Side-chain substitutions in a minibinder against shikimate kinase

The target was shikimate kinase.

Target sequence: MKTSIALIGFMGTGKTAVGKVLARKLDKKFIELDAVIEKNAGRSIPEIFRQDGEIRFRELEIEAVRDIATKKDVVIACGGGSILNTINIERLKKESVIICLSASPSVILKRTSRDMDGRPLLNVADREQQIKKLLEFRRPFYNRAADITVNTSRLNIDSVADKILEKLKGHESYHR

Starting binder sequence: MEEILKSILEEFKDDPEDYKQIKGMIEAYEKAKKEGKEGDESADTVLYMILKYIDKKAKKKKQ

Here is the predicted structure of the unmutated complex.
């Protein structure tokens, strides 16, 4: 029986905020994978990417997942690319139910756009289309990884957390 | 993808520190692409890193 939860999904789907609310409601510890990576590396993730590139970032991500995947009674918010290496998902599934948070491209665009202080964003339609293409590329990875998927496009953080709790009650491998 | 990254960079042309950081991430991506290490993962990753930087910067403004 699994007592941990791992949240996956693209940036802008609310993994961190939902994860914190969910952990509080379940009386579990909250872990943010990206924070573990940054702590282990002693650098921010953008710095890792700029200085050493994506391959090194993915190696550090694998190491961080290995460190946290065996933990019980935790809620883990996973970075958007963590599902791209199948070893990460295999490890997380040992103790965690995997929940994918999804949102429409337009919602993701809105949630990830710079506050322009009233100025319009440049190339909005092109950015939305690029987000759509990136989501389509990731779709088979999310589908293979997820035990449960929750669409967040029209739900606030608390409603998403409550919907996750509802779906977990029906999930045979999960134990509170 | 390169057109989208350049448009995001141009939004920061009046913010020299942010411009430098975002440009550095784009240049790392372009280097990896030139070396034959490019792929949809690399494009997704650099966009993710830029969006994460923007989000972190917005949170600092609320101090």
């Amino acid at each position: 029986m699994k007592t941990s939860i791992a949240l996956i999904g693209f940036m802008g789907t609310g993994k961190t905020a939902v994860g914190k609310v969910l952990a509080r409601k379940l009386d579990k510890k909250f872990i943010e994978l990206d924070a573990v990576i940054e702590k282990n590396a002693g650098r921010s993730i953008p710095e890792i990417f700029r200085q050493d590139g994506e391959i090194r970032f993915r190696e550090l991500e694998i190491e961080a997942v290995r460190d946290i995947a065996t933990k019980k009674d935790v809620v883990i918010a996973c970075g958007g690319g963590s599902i791209l290496n199948t070893i990460n998902i295999e490890r997380l599934k040992k103790e965690s139910v995997i929940i994918c948070l999804s949102a429409s491209p337009s919602v993701i665009l809105k949630r990830t756009s710079r506050d322009m202080d009233g100025r319009p964003l440049l190339n909005v339609a092109d950015r939305e289309q690029q987000i759509k293409k990136l989501l389509e590329f990731r779709r088979p990875f999310y589908n293979r990884a997820a035990d449960i998927t929750v669409n967040t496009s029209r739900l606030n953080i608390d409603s998403v957390a409550d919907k996750i709790l509802e779906k977990l009650k029906g999930h045979e491998s999960y134990h509170r | 993808m390169e057109e989208i990254l350049k448009s995001i960079l141009e939004e920061f042309k009046d913010d020299p520190e942010d411009y430098k950081q975002i440009k550095g991430m784009i240049e790392a991506y372009e280097k990896a692409k030139k070396e034959g290490k490019e792929g949809d993962e690399s494009a997704d990753t650099v966009l993710y890193m830029i969006l994460k930087y923007i989000d972190k910067k917005a949170k600092k403004k609320k101090q």

All structures and binding outcomes described here were computed predictions, not measurements.

The first variant, carrying Glu11Lys, Val46Leu and Ile54Val in the binder, was inferior by the score to the starting design. No reliable pose emerged. Binder Glu11 had formed a salt bridge with target Arg127 and lain near target Arg114, so charge reversal was a plausible, though not isolated, cause.

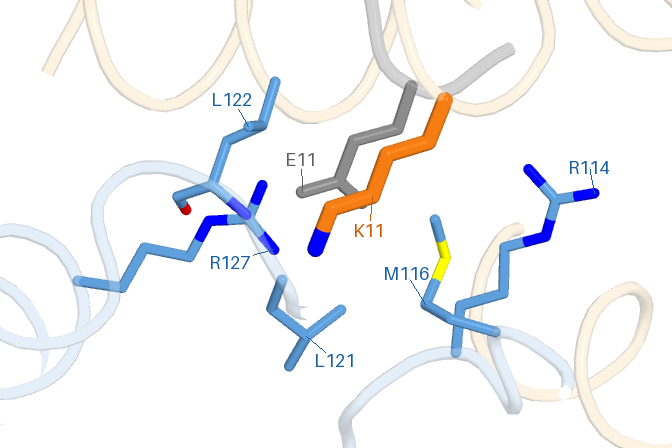
Glu11Lys overlaid on the earlier pose, with the old side chain gray, the new one orange, and target residues including Arg114 and Arg127 blue. Each close-up shows one of several predicted models, with close polar atoms joined by dashes; only those that persist from model to model count as bonds in the text.

Met1Gln, Val46Ile and Lys52His together were also inferior. The binder could not be placed with confidence, leaving unclear what became of its packing against target Gln130, Leu134 and Phe49 and its salt bridge to target Asp34.

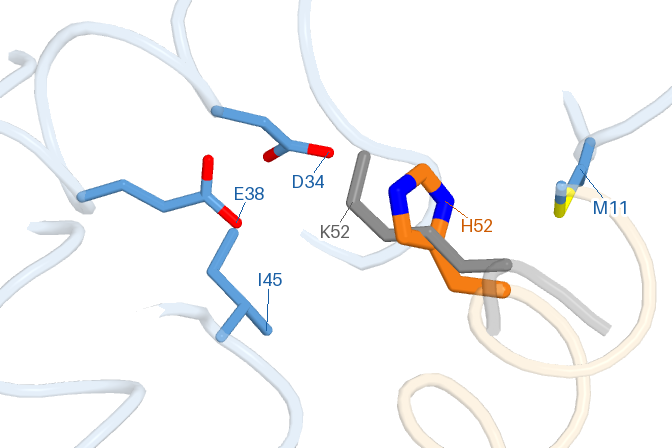
Lys52His overlaid on the earlier pose, near target Asp34, Glu38 and Ile45.

Pairing Ser42Asn with Leu51Phe gave an inferior variant with an uncertain pose. The serine had hydrogen-bonded to target Glu54, and the leucine had rested against target Met11 and Thr112. Either larger replacement may have fitted poorly.

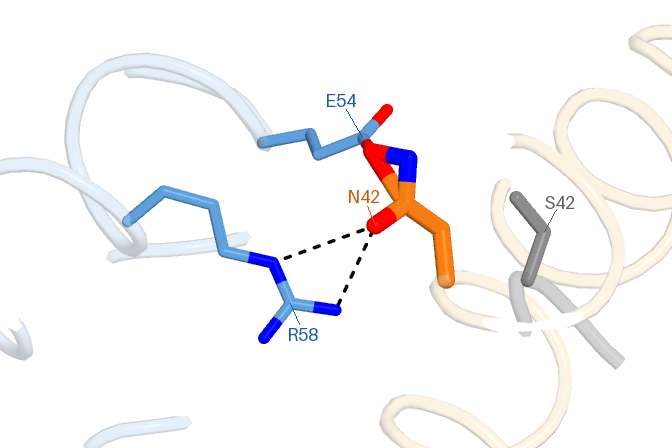
Ser42Asn beside target Glu54 and Arg58.

The variant with Asp40Met, Leu51Tyr, Lys52Leu and Lys56Gln was far superior by the score and became the running best. Where the aspartate had only grazed target Phe137, methionine lay against target Lys133, Leu134 and Phe137, a patch offering ample nonpolar surface. Binder Tyr51 kept its predecessor's partners. Binder Leu52 exchanged the salt bridge to target Asp34 for packing against target Ile45 and Pro46, while binder Gln56 gained a hydrogen bond to target Glu38. Added hydrophobic burial probably helped, although no single substitution could be credited.

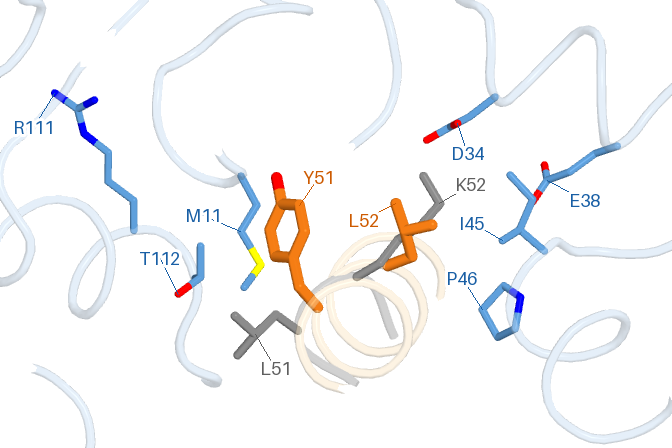
Leu51Tyr and Lys52Leu among target Met11, Asp34, Ile45, Pro46 and Thr112.

Adding Phe12Tyr and Lys37Leu produced a superior design, and both were carried forward. The ring at binder position 12 stayed against target Arg114. Leucine retained the lysine's contact with target Ile55 and extended it to target Glu54, perhaps because a branched, nonpolar chain covered that surface better.

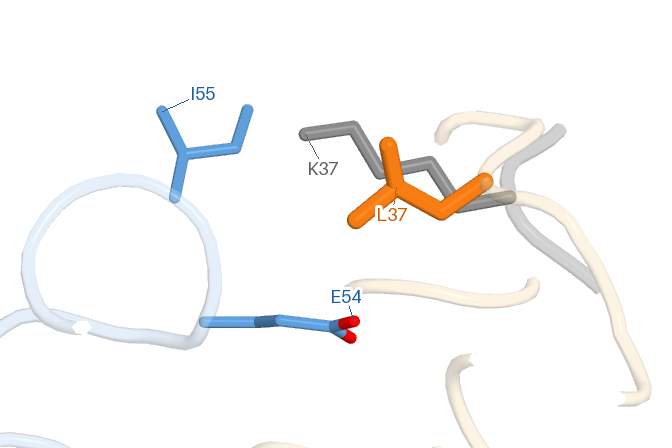
Lys37Leu beside target Glu54 and Ile55.

Ala28Leu, Met40Trp and Met49Leu made a variant far inferior to the running best, and it had no dependable pose. All three original residues had met hydrophobic surface, with binder Ala28 against target Phe49 and binder Met49 among target Ile45, Phe49 and Phe57. Extra bulk or branching may have spoiled a close fit.

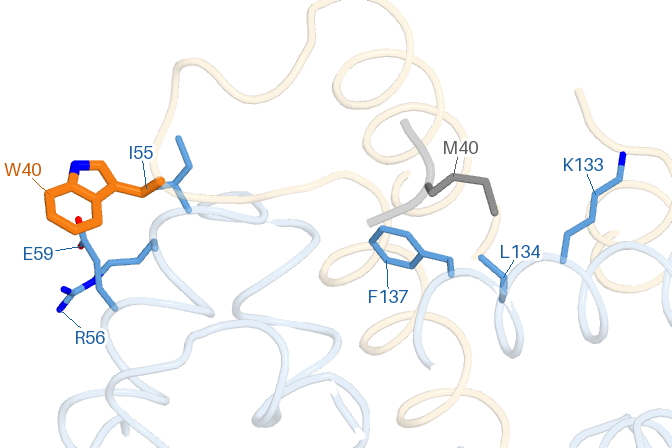
Met40Trp overlaid on the earlier pose, near target Lys133, Leu134 and Phe137.

Met1Gln with Ile4Ser was likewise far inferior, and the complex was poorly defined. Binder Ile4 had leaned on target Asp126, Arg127 and Gln130, and binder Met1 on that same glutamine. Even polar residues offer aliphatic stretches for packing, which a small serine would probably cover poorly.

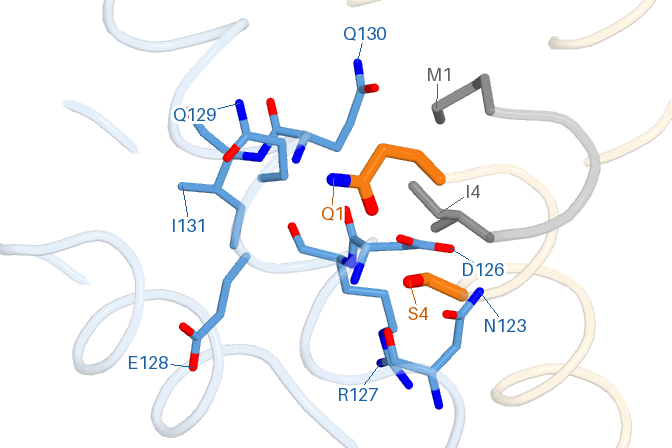
Ile4Ser and Met1Gln overlaid on the earlier pose, near target Asp126, Arg127 and Gln130.

The combination of Met1Val, Ile8Ala and Glu38Gln proved far inferior by the score. Without a trustworthy pose, the explanation remained an inference: shorter side chains at binder positions 1 and 8 may have loosened the first helix from target Gln130 and Arg127.

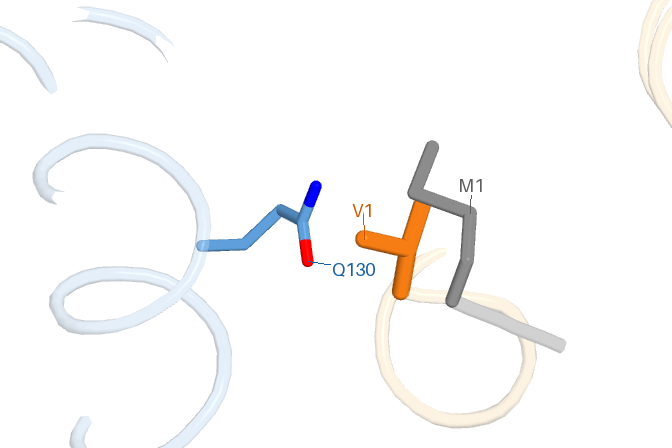
Met1Val overlaid on the earlier pose, beside target Gln130.

With Met25Leu, Glu38Asp and Glu41Gln, the design was superior and became the running best. Binder Glu41 had sat close to the like charge of target Glu54, and the neutral amide plausibly relieved that repulsion while staying against target Phe137. Binder Leu25 kept contact with target Pro46 but not Phe49, and binder Asp38 remained peripheral. Elsewhere, binder Ser7 switched its hydrogen bond from target Asn123 to Arg127.

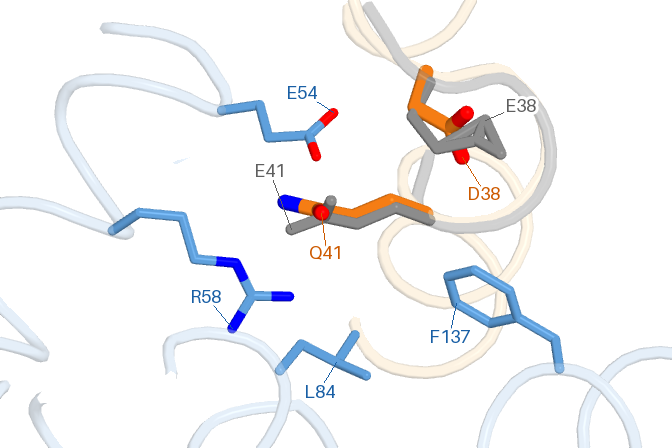
Glu41Gln and Glu38Asp with target Glu54, Arg58, Leu84 and Phe137.

Lys6Glu, Ser7Lys and Glu11Ala yielded an inferior variant. Binder position 6 stayed off the interface, while Lys7 touched target Val124 instead of bonding to target Arg127. Alanine kept none of the glutamate's contacts with target Arg114, Met116 and Arg127. Depriving Arg127 of these polar partners was a likely cost, despite a new salt bridge from binder Asp18 to target Arg119.

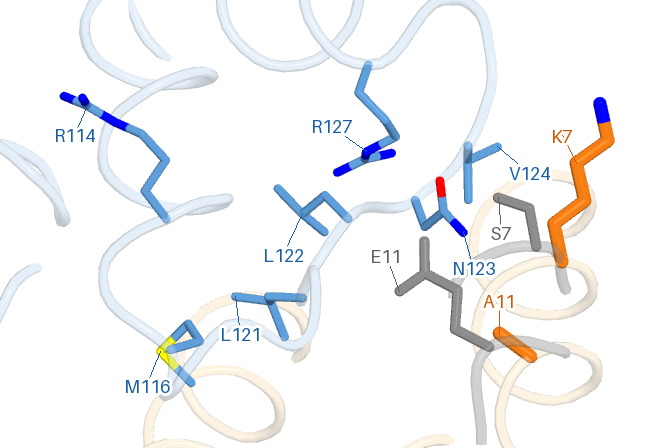
Ser7Lys and Glu11Ala with target Arg114, Met116, Val124 and Arg127.

A variant bearing Ile8Phe, Tyr12Phe and Leu37Lys was inferior by the score. Binder Phe8 gained packing against target Arg127, but position 12 left target Arg114 and position 37 lost target Glu54 and Ile55. This agreed with the earlier gain from tyrosine and leucine, although the new phenylalanine confounded the comparison.

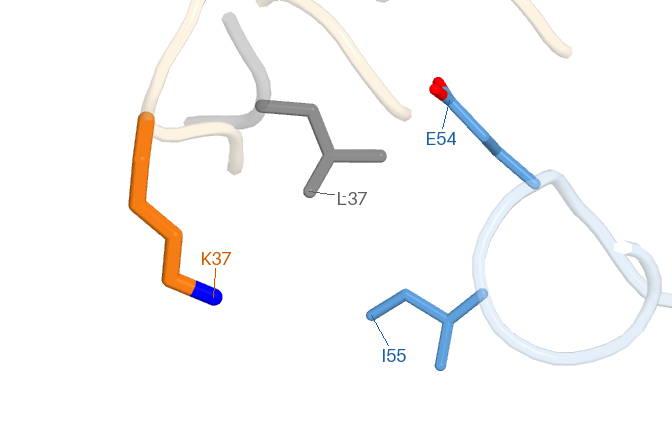
Leu37Lys beside target Glu54 and Ile55.

Glu11Asp, Leu37Lys and Tyr48Arg left the design far inferior, with no convincing placement. Binder Tyr48 had nestled against target Met11, Gly79 and Gly80, hydrogen-bonding to target Asp34 and the Gly80 backbone. Arginine probably could not reproduce that union of flat ring and hydroxyl, and the shorter aspartate may have fallen short of target Arg127.

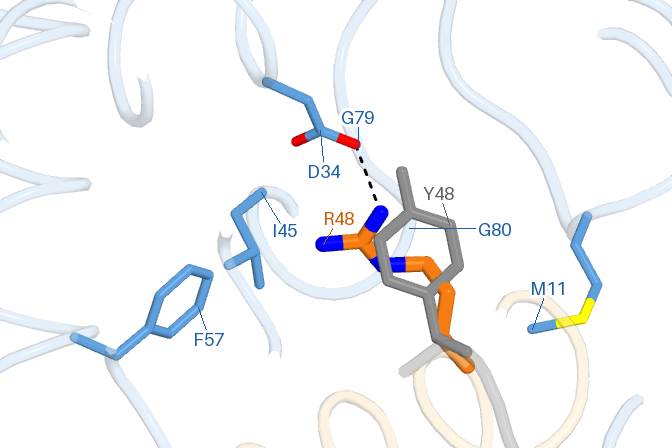
Tyr48Arg among target Met11, Asp34, Gly79 and Gly80.

The set Ile4Asn, Ala28Leu, Tyr29Phe and Asp44Glu was far inferior too, and its binding mode was unresolved. It made a packing residue polar, enlarged the alanine facing target Phe49 and lengthened the acid paired with target Arg138. Any of these could have contributed.

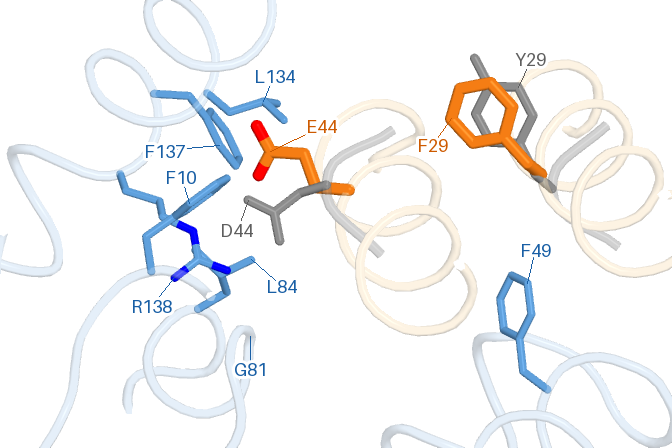
Asp44Glu and Tyr29Phe overlaid on the earlier pose, near target Phe49, Phe137 and Arg138.

Ser7Gln with Ala32Ser was about level with the running best and was not retained. The glutamine bonded to target Asn123 in place of Arg127. The new serine bonded to target Glu54 as binder Thr45 lost its bond to that residue, suggesting an exchange of polar contacts with little net gain.

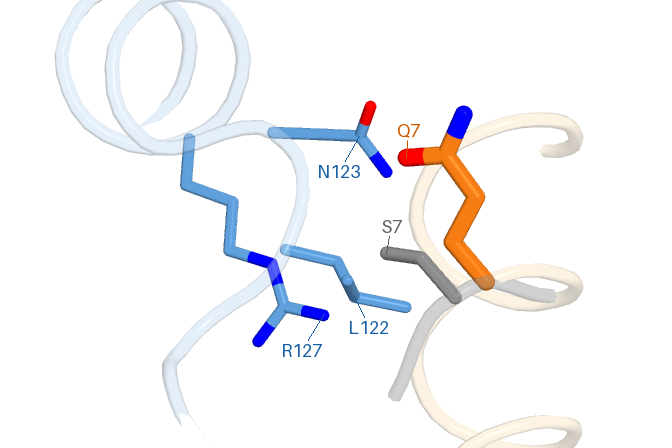
Ser7Gln beside target Leu122, Asn123 and Arg127.

Glu3His, Ser7Met and Leu25Gln together were far inferior by the score. Methionine touched target Asn123 but could not replace the serine's hydrogen bond to target Arg127, and binder Glu11 lost its bonds to target Arg114 and Arg127. A new hydrogen bond from binder Gln25 to the backbone of target Pro46 apparently did not compensate.

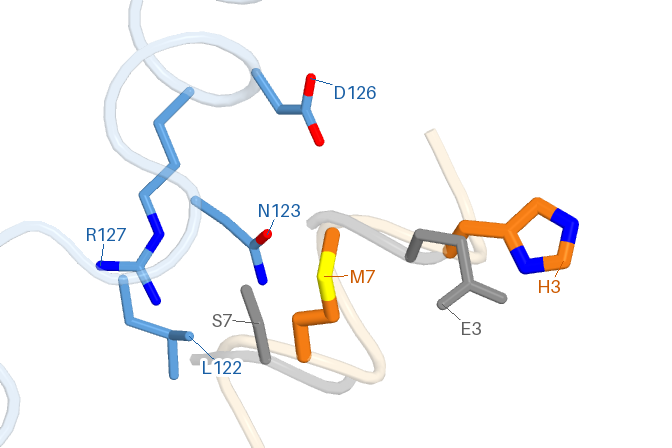
Ser7Met and Glu3His with target Leu122, Asn123, Asp126 and Arg127.

Introducing Ile4Ala, Leu25Asp and Leu37Phe gave a far inferior variant that could not be positioned reliably. Each substitution replaced an aliphatic residue that had packed against the target. Alanine would offer less surface, and aspartate would put a charge against the nonpolar ring of target Pro46.

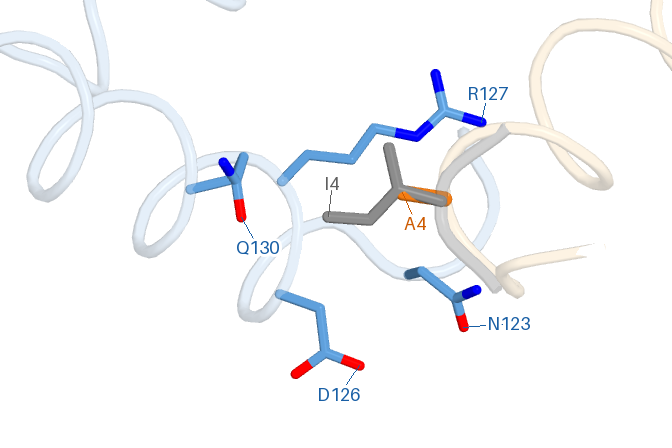
Ile4Ala overlaid on the earlier pose, near target Asp126, Arg127 and Gln130.

The variant with Glu3Ser, Ile4Tyr and Gln41Trp was comparable by the score, so the running best stood. Binder Ser3 hydrogen-bonded to target Asn123 and Asp126. Tyrosine preserved the isoleucine's packing and bonded to target Gln130, while tryptophan spread over target Leu84, Asn85 and Phe137. Binder Met1 lost its packing and Thr45 its bond to target Glu54, but the contacts did not clearly explain the lack of gain.

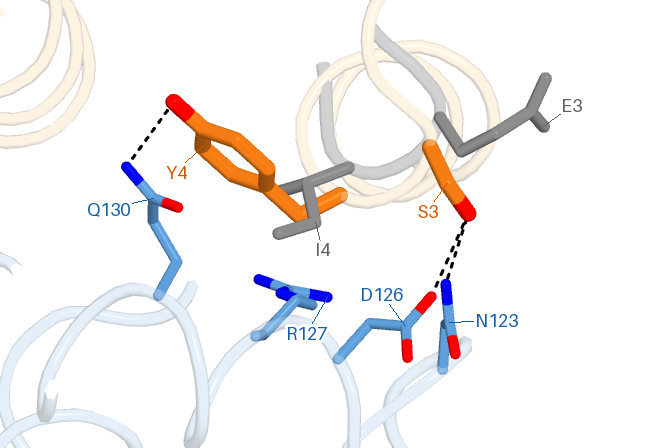
Ile4Tyr and Glu3Ser with target Asn123, Asp126, Arg127 and Gln130.

The best design overall therefore carried Phe12Tyr, Met25Leu, Lys37Leu, Glu38Asp, Asp40Met, Glu41Gln, Leu51Tyr, Lys52Leu and Lys56Gln. It was far superior to the start by the score, and its interface was predicted with confidence.

Final binder sequence: MEEILKSILEEYKDDPEDYKQIKGLIEAYEKAKKEGLDGMQSADTVLYMIYLYIDQKAKKKKQ

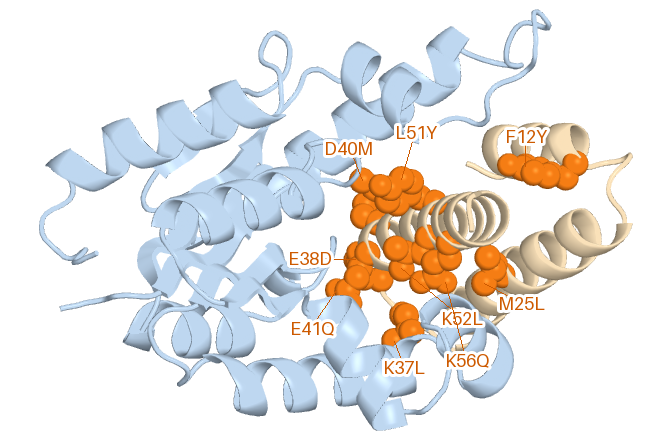
The final complex, with the target pale blue, the binder pale orange and side chains that differ from the start as orange spheres.

The predictions favored a binder whose third helix covered the target's hydrophobic patches: Met40 on target Leu134 and Phe137, Met49 on target Ile45, Phe49 and Phe57, Tyr51 on target Met11, and Leu52 on target Ile45 and Pro46. Binder leucines at 25 and 37 and a small Ala28 extended this packing. Among polar groups, they favored binder Tyr48 facing target Asp34, Asp44 facing target Arg138 and Gln56 facing target Glu38, with small hydroxyl side chains at 42 and 45 and a neutral residue at 41 near target Glu54. On the binder's first helix, they favored a large side chain at 4, a hydrogen-bonding residue at 7, glutamate at 11 for target Arg127, and tyrosine at 12 against target Arg114.

The changes to avoid, by these predictions, were shrinking binder position 4, replacing its Glu11 or Tyr48, and putting charge where its nonpolar side chains packed. Extra contacts alone did not ensure better predicted binding. Because every variant combined substitutions, each preference for a single position remained an inference.